The target is aspartate-semialdehyde dehydrogenase from an unclassified Erythrobacter, possibly a single domain of it.

Target sequence: MATVAALGLALAACQPSDDPSAKESGAAQTDTGEAPEADAVTLRGDGLAAGAESFYFGAGRSEVEAGVTSALGEPTERGDNAECGAGPVQFTIYPGDLHLNFQDGKLVGWLVQDGNSSPTIRTAQGVGIGTPAQDAAARIDAKPVEGSTLDGEFAAAGDIGGFFRQAGGAKRVTGLYAGTNCFAR

Starting nanobody, numbered sequentially along the chain: QVQLQESGGGLVQAGGSLRLSCTASGRTPNPFRYGWFRQAPGKEREFVATVSRFSDNTDYADSVKGRFTISRDNAKNTVYLQMNSLKPEDTAVYYCAARLFPGSSPSEYYDYWGQGTQVTVSS

Here is the predicted structure of the unmutated complex.
């Protein structure tokens, strides 16, 4: 346990994974096995991971922020939104425009929405800001939400939502979210 | 969803001051962040200042730091730009912008824009 962070997991990197070199062919199971990058956030419909550490909705704010700060650096903004349609939230925003929502000291939602892509903030399937719509459809089953009052909204696998926008001649992901957010619908 | 209306532009002599106002209205008039941008003739639109609705977070372009101050009055859904020590190079159309959803960057990425107000600084 004690050495896992450095080497134990290196041992495990937990299995030398397929990321590499190996061109993996096939769509078969690609067990990359590669440990998550320490400076990455993996977006999930039920929470997120900061580096190798997973946080589900309901996780304590201080632990979530410690993990995300370790991965992304110091937050750029904290505040309180008493005008939130889902009830009052406290929020913390990190580099890469990752916005975390907390209620009663617990993580309840996240949103990323920026015109600049961040290669270290993505779903497990590699979808992030700037991903072409066809790739998001293929990788996370992103489908437009008919009748949405939010322009460009899509729903994706795993209870992830997001937004498409025309940018640079193509439709691209300009936002991703999960859990409790303060959208006005 | 949000309409932005600027006011307060005009002609002023170098060294003078102006205060611009921008009022948000419409279906969701409480954007997460406000911004001011400007565009001089023949130039690209450039960032001037930004402020969060829900924190004291502000940021300014280097060219205006110390001379311009952004502020907001959430009860009136209004953002202000106090411009002091104006220079001829501040001459531009000034645009109010709003971002409905969170983001930390003074980024190029705002969802709604006003029609702009002309500021002319004579030498």
């Amino acid at each position: 346990m004690a050495t896992v962070a450095a080497l134990g997991l290196a041992l495990a990197a937990c299995q030398p994974s397929d990321d590499p070199s190996a061109k993996e062919s096939g769509a078969a199971q690609t067990d990359t096995g590669e440990a998550p990058e320490a400076d990455a956030v993996t977006l999930r419909g039920d929470g997120l991971a900061a580096g190798a550490e997973s946080f589900y909705f309901g996780a304590g704010r201080s632990e979530v922020e410690a993990g995300v700060t370790s991965a992304l650096g110091e937050p750029t903004e904290r505040g309180d939104n008493a005008e939130c349609g889902a009830g009052p939230v406290q929020f913390t925003i990190y580099p890469g425009d990752l916005h975390l929502n907390f209620q009663d000291g617990k993580l309840v939602g996240w949103l990323v929405q920026d015109g600049n892509s961040s290669p270290t903030i993505r779903t497990a399937q590699g979808v992030g800001i700037g991903t072409p719509a066809q790739d998001a459809a293929a990788r996370i089953d992103a489908k437009p939400v008919e009748g949405s009052t939010l322009d460009g909204e899509f729903a994706a696998a795993g209870d992830i939502g997001g937004f498409f926008r025309q940018a640079g001649g193509a439709k691209r992901v300009t936002g991703l979210y999960a859990g409790t957010n303060c959208f006005a619908r | 969803q949000v309409q932005l209306q600027e006011s307060g532009g005009g002609l002023v002599q170098a060294g003078g001051s102006l205060r611009l106002s921008c009022t948000a209205s419409g279906r969701t008039p409480n954007p997460f962040r406000y911004g001011w941008f400007r565009q001089a003739p023949g130039k690209e639109r450039e960032f001037v200042a930004t402020v969060s609705r829900f924190s004291d977070n502000t940021d300014y372009a280097d060219s205006v730091k110390g001379r311009f101050t952004i502020s907001r009055d959430n009860a009136k859904n209004t953002v202000y730009l106090q411009m002091n020590s104006l220079k001829p190079e501040d001459t531009a159309v000034y645009y109010c912008a709003a971002r409905l959803f969170p983001g930390s960057s003074p980024s190029e990425y705002y969802d709604y824009w006003g029609q702009g107000t002309q500021v002319t600084v004579s030498s």

Every structure and binding effect here is a computer prediction rather than a measurement.

## Step 1: F101Y

The binder's Phe101, in CDR3, rests against the target's Gln113 and Phe183. Does F101Y loosen the predicted hold?

No, it is essentially unaffected, and the starting design remains the baseline. Tyrosine meets the same residues, probably because it keeps the aromatic ring.

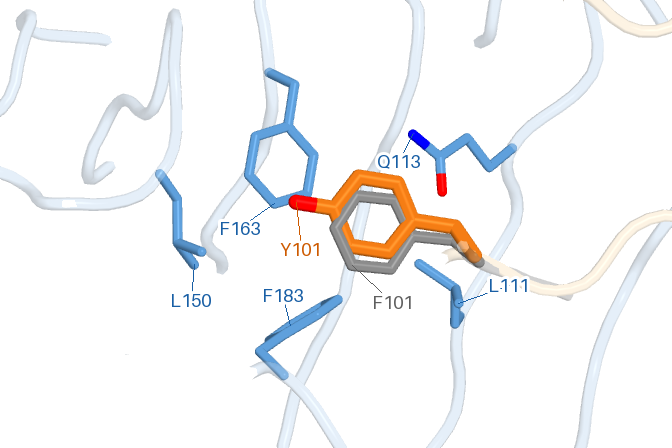
F101Y near the target's Gln113 and Phe183, with the old side chain gray, the new one orange and target residues blue. Only one of the repeated predictions is pictured each time, with dashes for its possible hydrogen bonds; the text goes by what most predictions agree on, which may be fewer bonds.

## Step 2: R33L and F54L

The binder's Arg33 (CDR1) forms a salt bridge with the target's Glu77, while its Phe54 (CDR2) lies against the target's Asn81, Glu83 and Phe91. Is the R33L, F54L variant expected to bind worse?

Yes, far worse, and no reliable binding pose emerges. Losing the charge pair, the ring or both could be responsible.

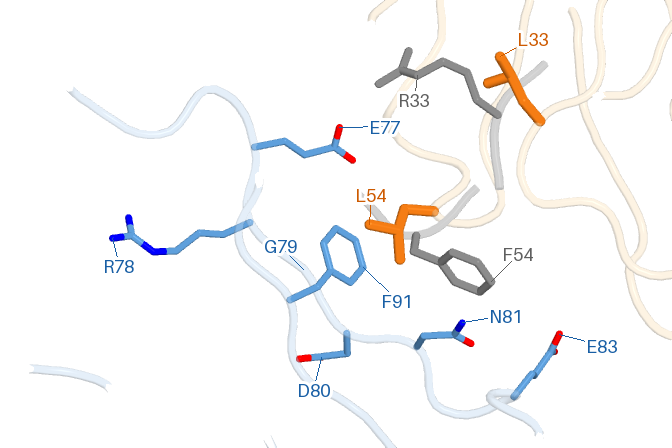
R33L and F54L near the target's Glu77, Asn81, Glu83 and Phe91.

## Step 3: S52L, S55G and S105K

The binder's Ser52 and Ser55 (CDR2) hydrogen-bond to the target's Glu77, and its Ser105 (CDR3) makes a backbone hydrogen bond to the target's Asp97. Is the predicted effect of S52L, S55G and S105K on affinity positive, negative or null?

Strongly negative, with the binder's placement now uncertain. Removing both hydroxyls from around Glu77 is a plausible cause, though S105K may contribute.

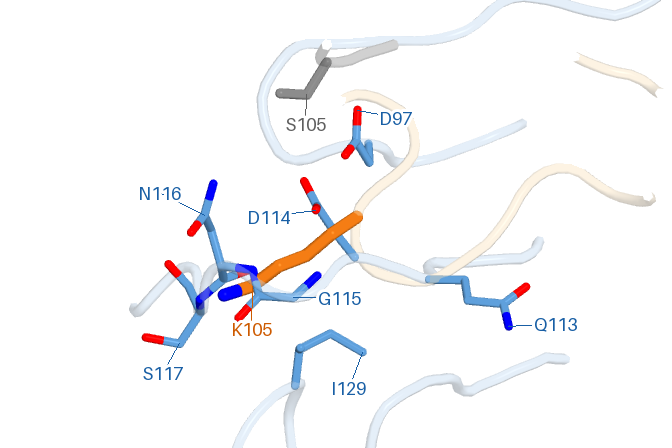
S105K near the target's Asp97 and Asp114, overlaid on the baseline pose.

## Step 4: F32M and Y109K

The binder's Phe32 (CDR1) nestles against the target's Phe91, Ile93 and His99. Its Tyr109 (CDR3) touches the target's Asp114 and hydrogen-bonds to Arg165. How would modelled binding shift with F32M and Y109K?

It would likely weaken sharply, and no convincing complex forms. Flexible methionine may replace the flat ring poorly, but its effect cannot be separated from the lysine's.

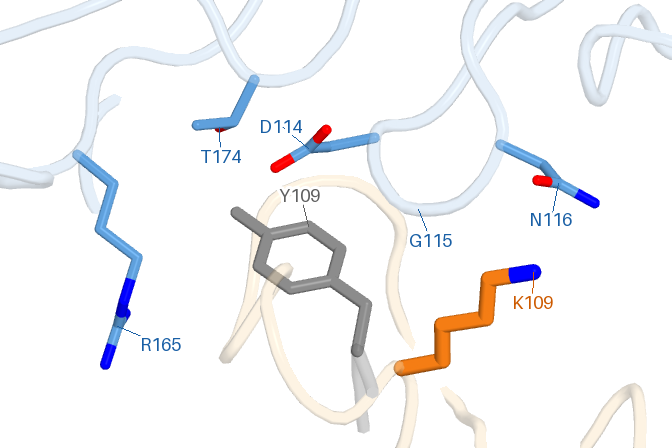
Y109K near the target's Asp114 and Arg165.

## Step 5: F54S and N57Y

In CDR2, the binder's Phe54 covers the target's Asn81, Glu83 and Phe91, and its Asn57 leans on the target's Glu77. Do F54S and N57Y reduce the predicted hold?

Yes, greatly, leaving no dependable pose. Serine offers little of the ring's surface, and tyrosine may crowd Glu77.

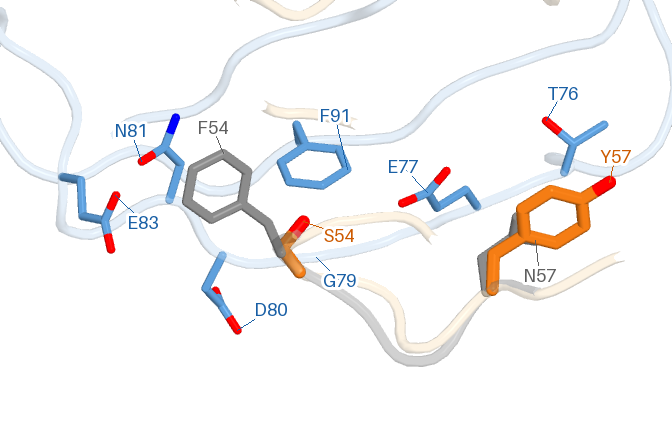
F54S and N57Y near the target's Glu77, Asn81 and Phe91, overlaid on the baseline pose.

## Step 6: F101V

The binder's Phe101 still contacts the target's Gln113 and Phe183. Is the F101V variant expected to bind worse?

Yes, worse. Valine keeps both neighbors and also touches the target's Leu111, so the contacts alone do not explain the drop. A small branched side chain probably fills this space less well than a ring.

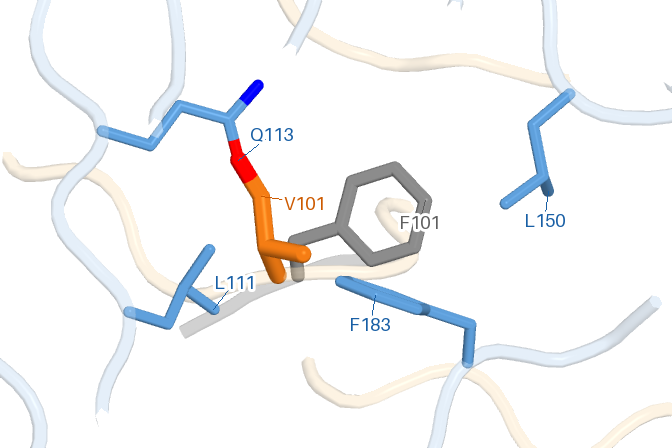
F101V near the target's Leu111, Gln113 and Phe183.

## Step 7: F32R

The binder's Phe32 sits on the target's Phe91, Ile93 and His99. Is the computed effect of F32R on affinity positive, negative or null?

Strongly negative, with no trustworthy pose. This lone substitution suggests that the largely nonpolar patch suits an aromatic ring much better than a charged group that prefers water.

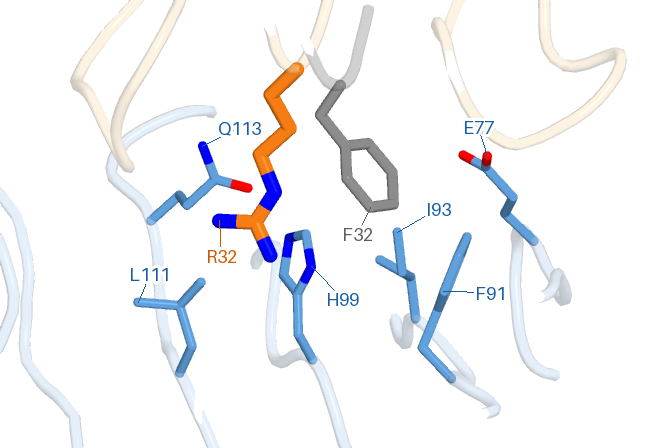
F32R near the target's Phe91, Ile93 and His99.

## Step 8: N57K

The binder's Asn57 rests against the target's Glu77. How would predicted binding shift with N57K?

It would probably strengthen, and this variant becomes the baseline. Lysine also lies against Glu77. No salt bridge appears, but a positive charge beside the acid is plausibly favorable.

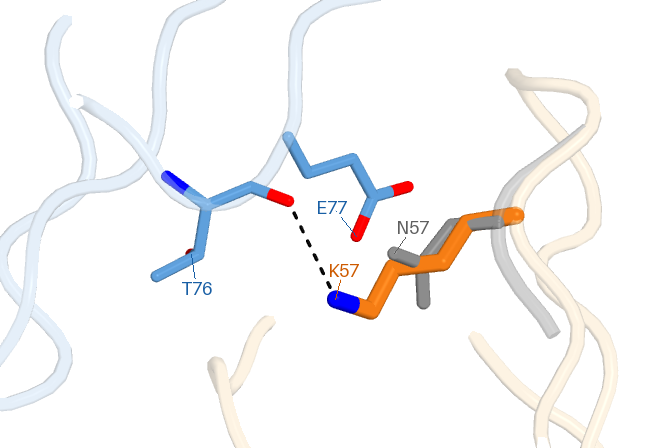
N57K beside the target's Thr76 and Glu77.

## Step 9: P106S and Y109R

In this baseline's CDR3, Pro106 has no lasting target contact, and Tyr109 only grazes the target's Asp114, Gly115 and Arg165. Do P106S and Y109R loosen the modelled hold?

No, it becomes firmer, and both are carried forward. The contacts do not explain why: the binder's Ser106 finds no steady partner, its Arg109 sits near the target's like-charged Arg165, and its Thr28 loses contact with the target's Ala184.

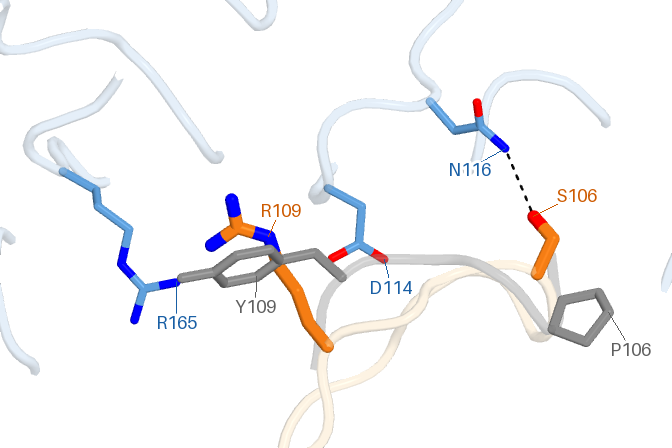
P106S and Y109R near the target's Asp114 and Arg165.

## Step 10: F54Y, K57Y and R99K

The binder's Phe54 now has a backbone hydrogen bond to the target's Asp80 alongside its ring contacts. Its Lys57 touches the target's Glu77, and its Arg99 (CDR3) forms a salt bridge with the target's Asp114. Is the F54Y, K57Y, R99K variant predicted to bind worse?

Yes, much worse, with no settled pose. Surrendering the helpful Lys57 may contribute, but the added hydroxyl at 54 and the shorter side chain at 99 are also suspects.

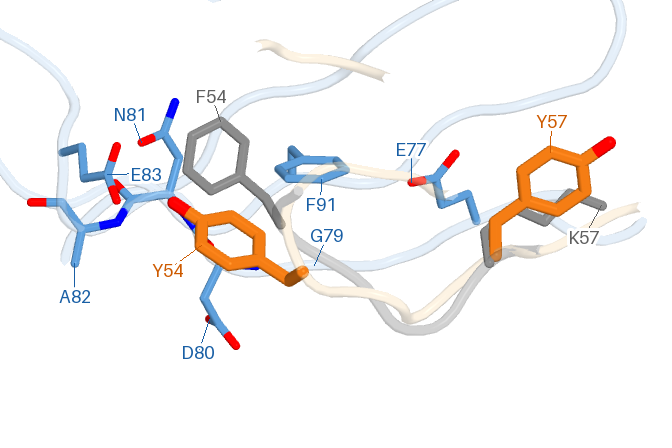
F54Y and K57Y near the target's Glu77, Asp80 and Phe91, overlaid on the baseline pose.

## Step 11: F54L

The binder's Phe54 hydrogen-bonds to the backbone of the target's Asp80 and presses against Asp80, Asn81, Glu83 and Phe91. Is the predicted effect of F54L alone positive, negative or null?

Strongly negative. Leucine keeps Asn81 and Phe91 but loses Asp80 and Glu83. Hydrophobicity seems insufficient here without the ring's breadth, and this substitution could by itself account for step 2.

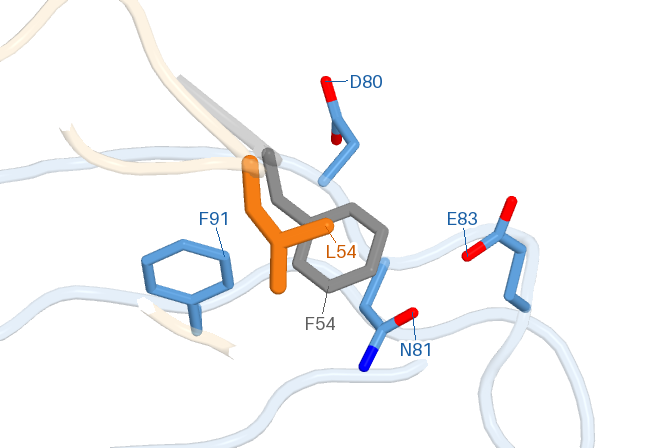
F54L near the target's Asp80, Asn81, Glu83 and Phe91.

## Step 12: F54P and S106G

The binder's Phe54 spans the target's Asp80, Asn81, Glu83 and Phe91, while its Ser106 has no steady partner. How would computed binding shift with F54P and S106G?

It would likely weaken greatly, and the pose becomes unreliable. Proline is the likelier cause, since it lacks both the aromatic ring and a backbone NH.

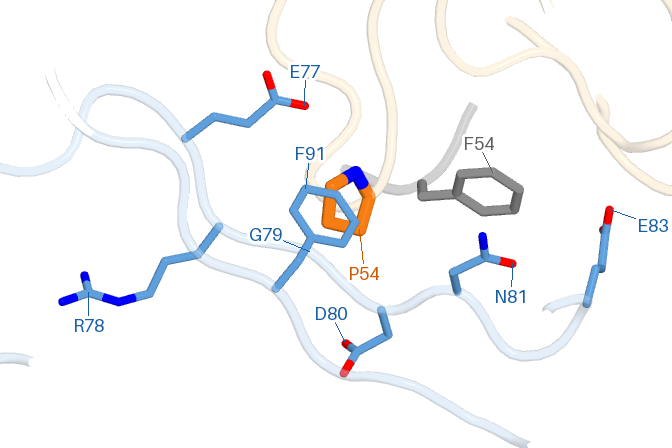
F54P near the target's Asp80, Asn81 and Phe91, overlaid on the baseline pose.

## Step 13: F101Y, S105G and E108D

In the current CDR3, Phe101 touches only the target's Phe183, and Ser105 and Glu108 make no lasting contact. Do F101Y, S105G and E108D reduce the predicted hold?

No, it becomes firmer, and all three enter the baseline. The binder's Tyr101 hydrogen-bonds to the target's Asn101 and Asn181 and lies against Leu111, Asn181, Cys182 and Phe183. The binder's Gly105 brushes the target's Arg165 and Thr174, while its Asp108 stays free. Its Asn30 also gains contacts with the target's Cys182 and Ala184, and its Gly103 bonds to the target's Gln113.

Because F101Y alone was neutral in step 1, the tyrosine may need the altered loop around it, and no single substitution can take the credit.

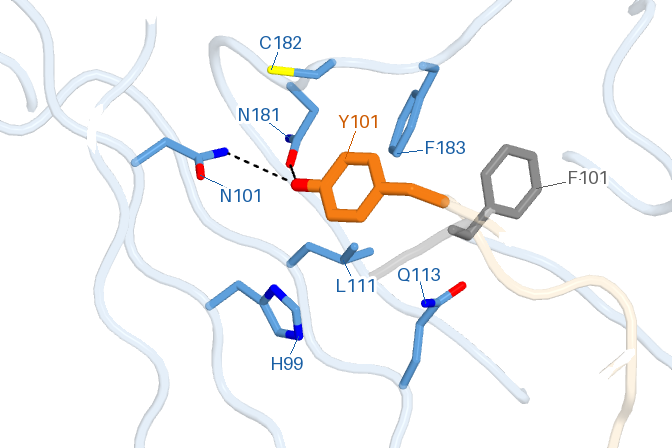
F101Y among the target's Asn101, Leu111, Asn181 and Phe183.

## Step 14: R53I, G103L and S106T

The binder's Arg53 (CDR2) forms a salt bridge with the target's Glu83. Its Gly103 makes backbone hydrogen bonds to the target's Gln113 and Arg165, and its Ser106 has no stable contact. Is the R53I, G103L, S106T variant expected to bind worse?

Yes, worse. The binder's Ile53 finds no partner. Its Leu103 keeps the Gln113 bond and meets the target's Asp114, which Thr106 also skims, but loses Arg165. The binder's Asn30 and Phe54 slip off the target's Ala184 and Glu83, respectively. The lost polar links probably outweigh the new packing.

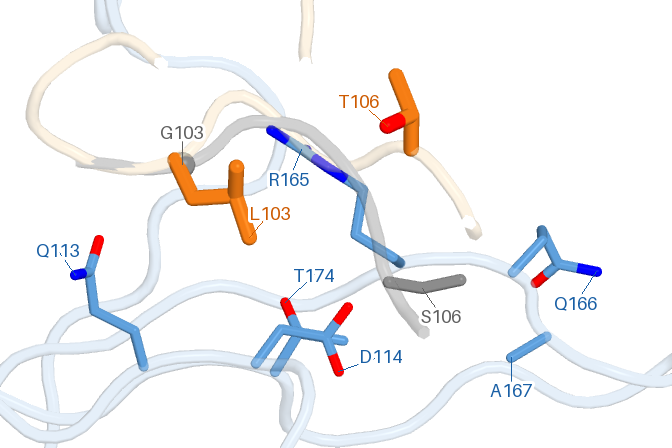
G103L and S106T near the target's Gln113, Asp114 and Arg165.

## Step 15: N30G

The binder's Asn30 (CDR1) hydrogen-bonds to the backbone of the target's Cys182 and touches Ala184. Is the modelled effect of N30G on affinity positive, negative or null?

About null, so the baseline stays. Glycine makes no steady contact, and the binder's Arg99 loses a salt bridge to the target's Asp97. However, the binder's Pro29 now rests on Ala184 and its Tyr101 bonds to that residue's backbone, which may compensate.

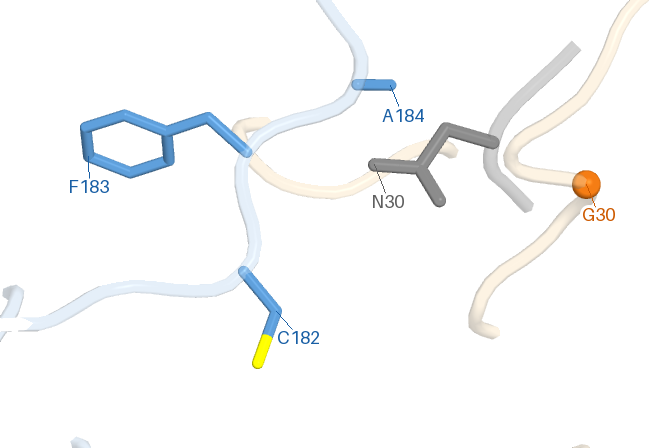
N30G near the target's Cys182, Phe183 and Ala184.

## Step 16: S55W

The binder's Ser55 sits against the target's Glu77 and hydrogen-bonds to it. How would predicted binding shift with S55W?

It would likely weaken drastically, with no credible pose. Tryptophan removes the hydroxyl and is probably too bulky for this spot.

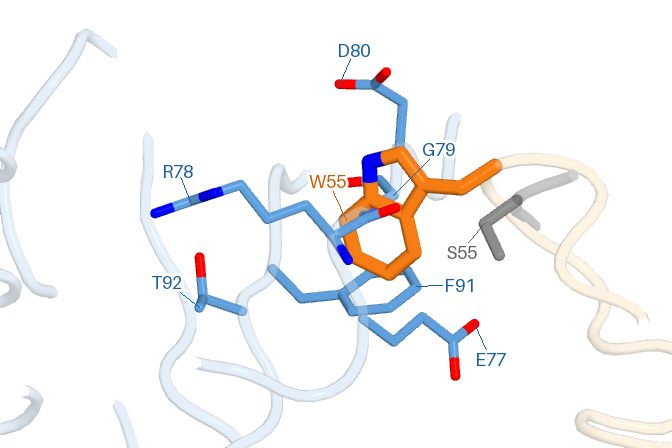
S55W near the target's Glu77 and Gly79, overlaid on the baseline pose.

## Step 17: F54N, S104P and S106A

The binder's Phe54 bonds to the target's Asp80 backbone and covers Asn81, Glu83 and Phe91. Its Ser104 makes a backbone hydrogen bond to the target's Arg165, and its Ser106 has no regular partner. Do F54N, S104P and S106A loosen the computed hold?

Yes, severely, and the binder cannot be placed reliably. Losing the ring at 54 fits earlier results, though proline could also disturb the CDR3 backbone.

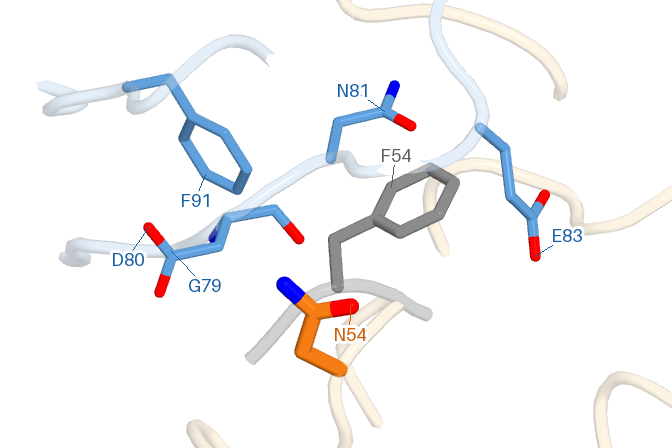
F54N near the target's Asp80, Asn81 and Phe91, overlaid on the baseline pose.

## What the target wants

The best design comes from step 13 and carries N57K, F101Y, S105G, P106S, E108D and Y109R. It is predicted to bind far better than the start, with a confidently modelled interface.

Its sequence: QVQLQESGGGLVQAGGSLRLSCTASGRTPNPFRYGWFRQAPGKEREFVATVSRFSDKTDYADSVKGRFTISRDNAKNTVYLQMNSLKPEDTAVYYCAARLYPGSGSSDRYDYWGQGTQVTVSS

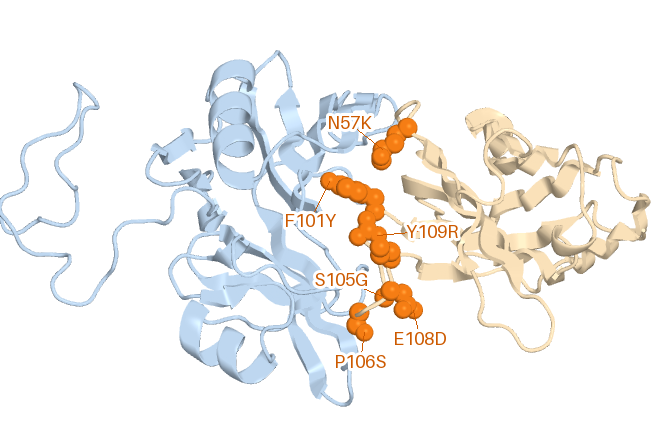
The final complex, with the target pale blue, the binder pale orange and side chains that differ from the start as orange spheres.

The predictions favor aromatic rings at three binder positions. Phe32 and Phe54 cover the patch around the target's Phe91, and Tyr101 lies against the target's Phe183 while bonding to its Asn101 and Asn181.

The target's acids appear to suit positive charges and small hydrogen-bond donors. The binder's Arg33, Ser52, Ser55 and Lys57 surround Glu77, its Arg53 pairs with Glu83, and its Arg99 pairs with Asp97. The backbone of the binder's Gly103 and Ser104 engages the target's Gln113 and Arg165. Among all these, only positions 55 and 57 were varied alone. The binder's Asn30 appears dispensable.

The predictions argue against arginine at binder position 32, tryptophan at 55, valine at 101 and replacing Phe54, since every variant that changed it fared far worse.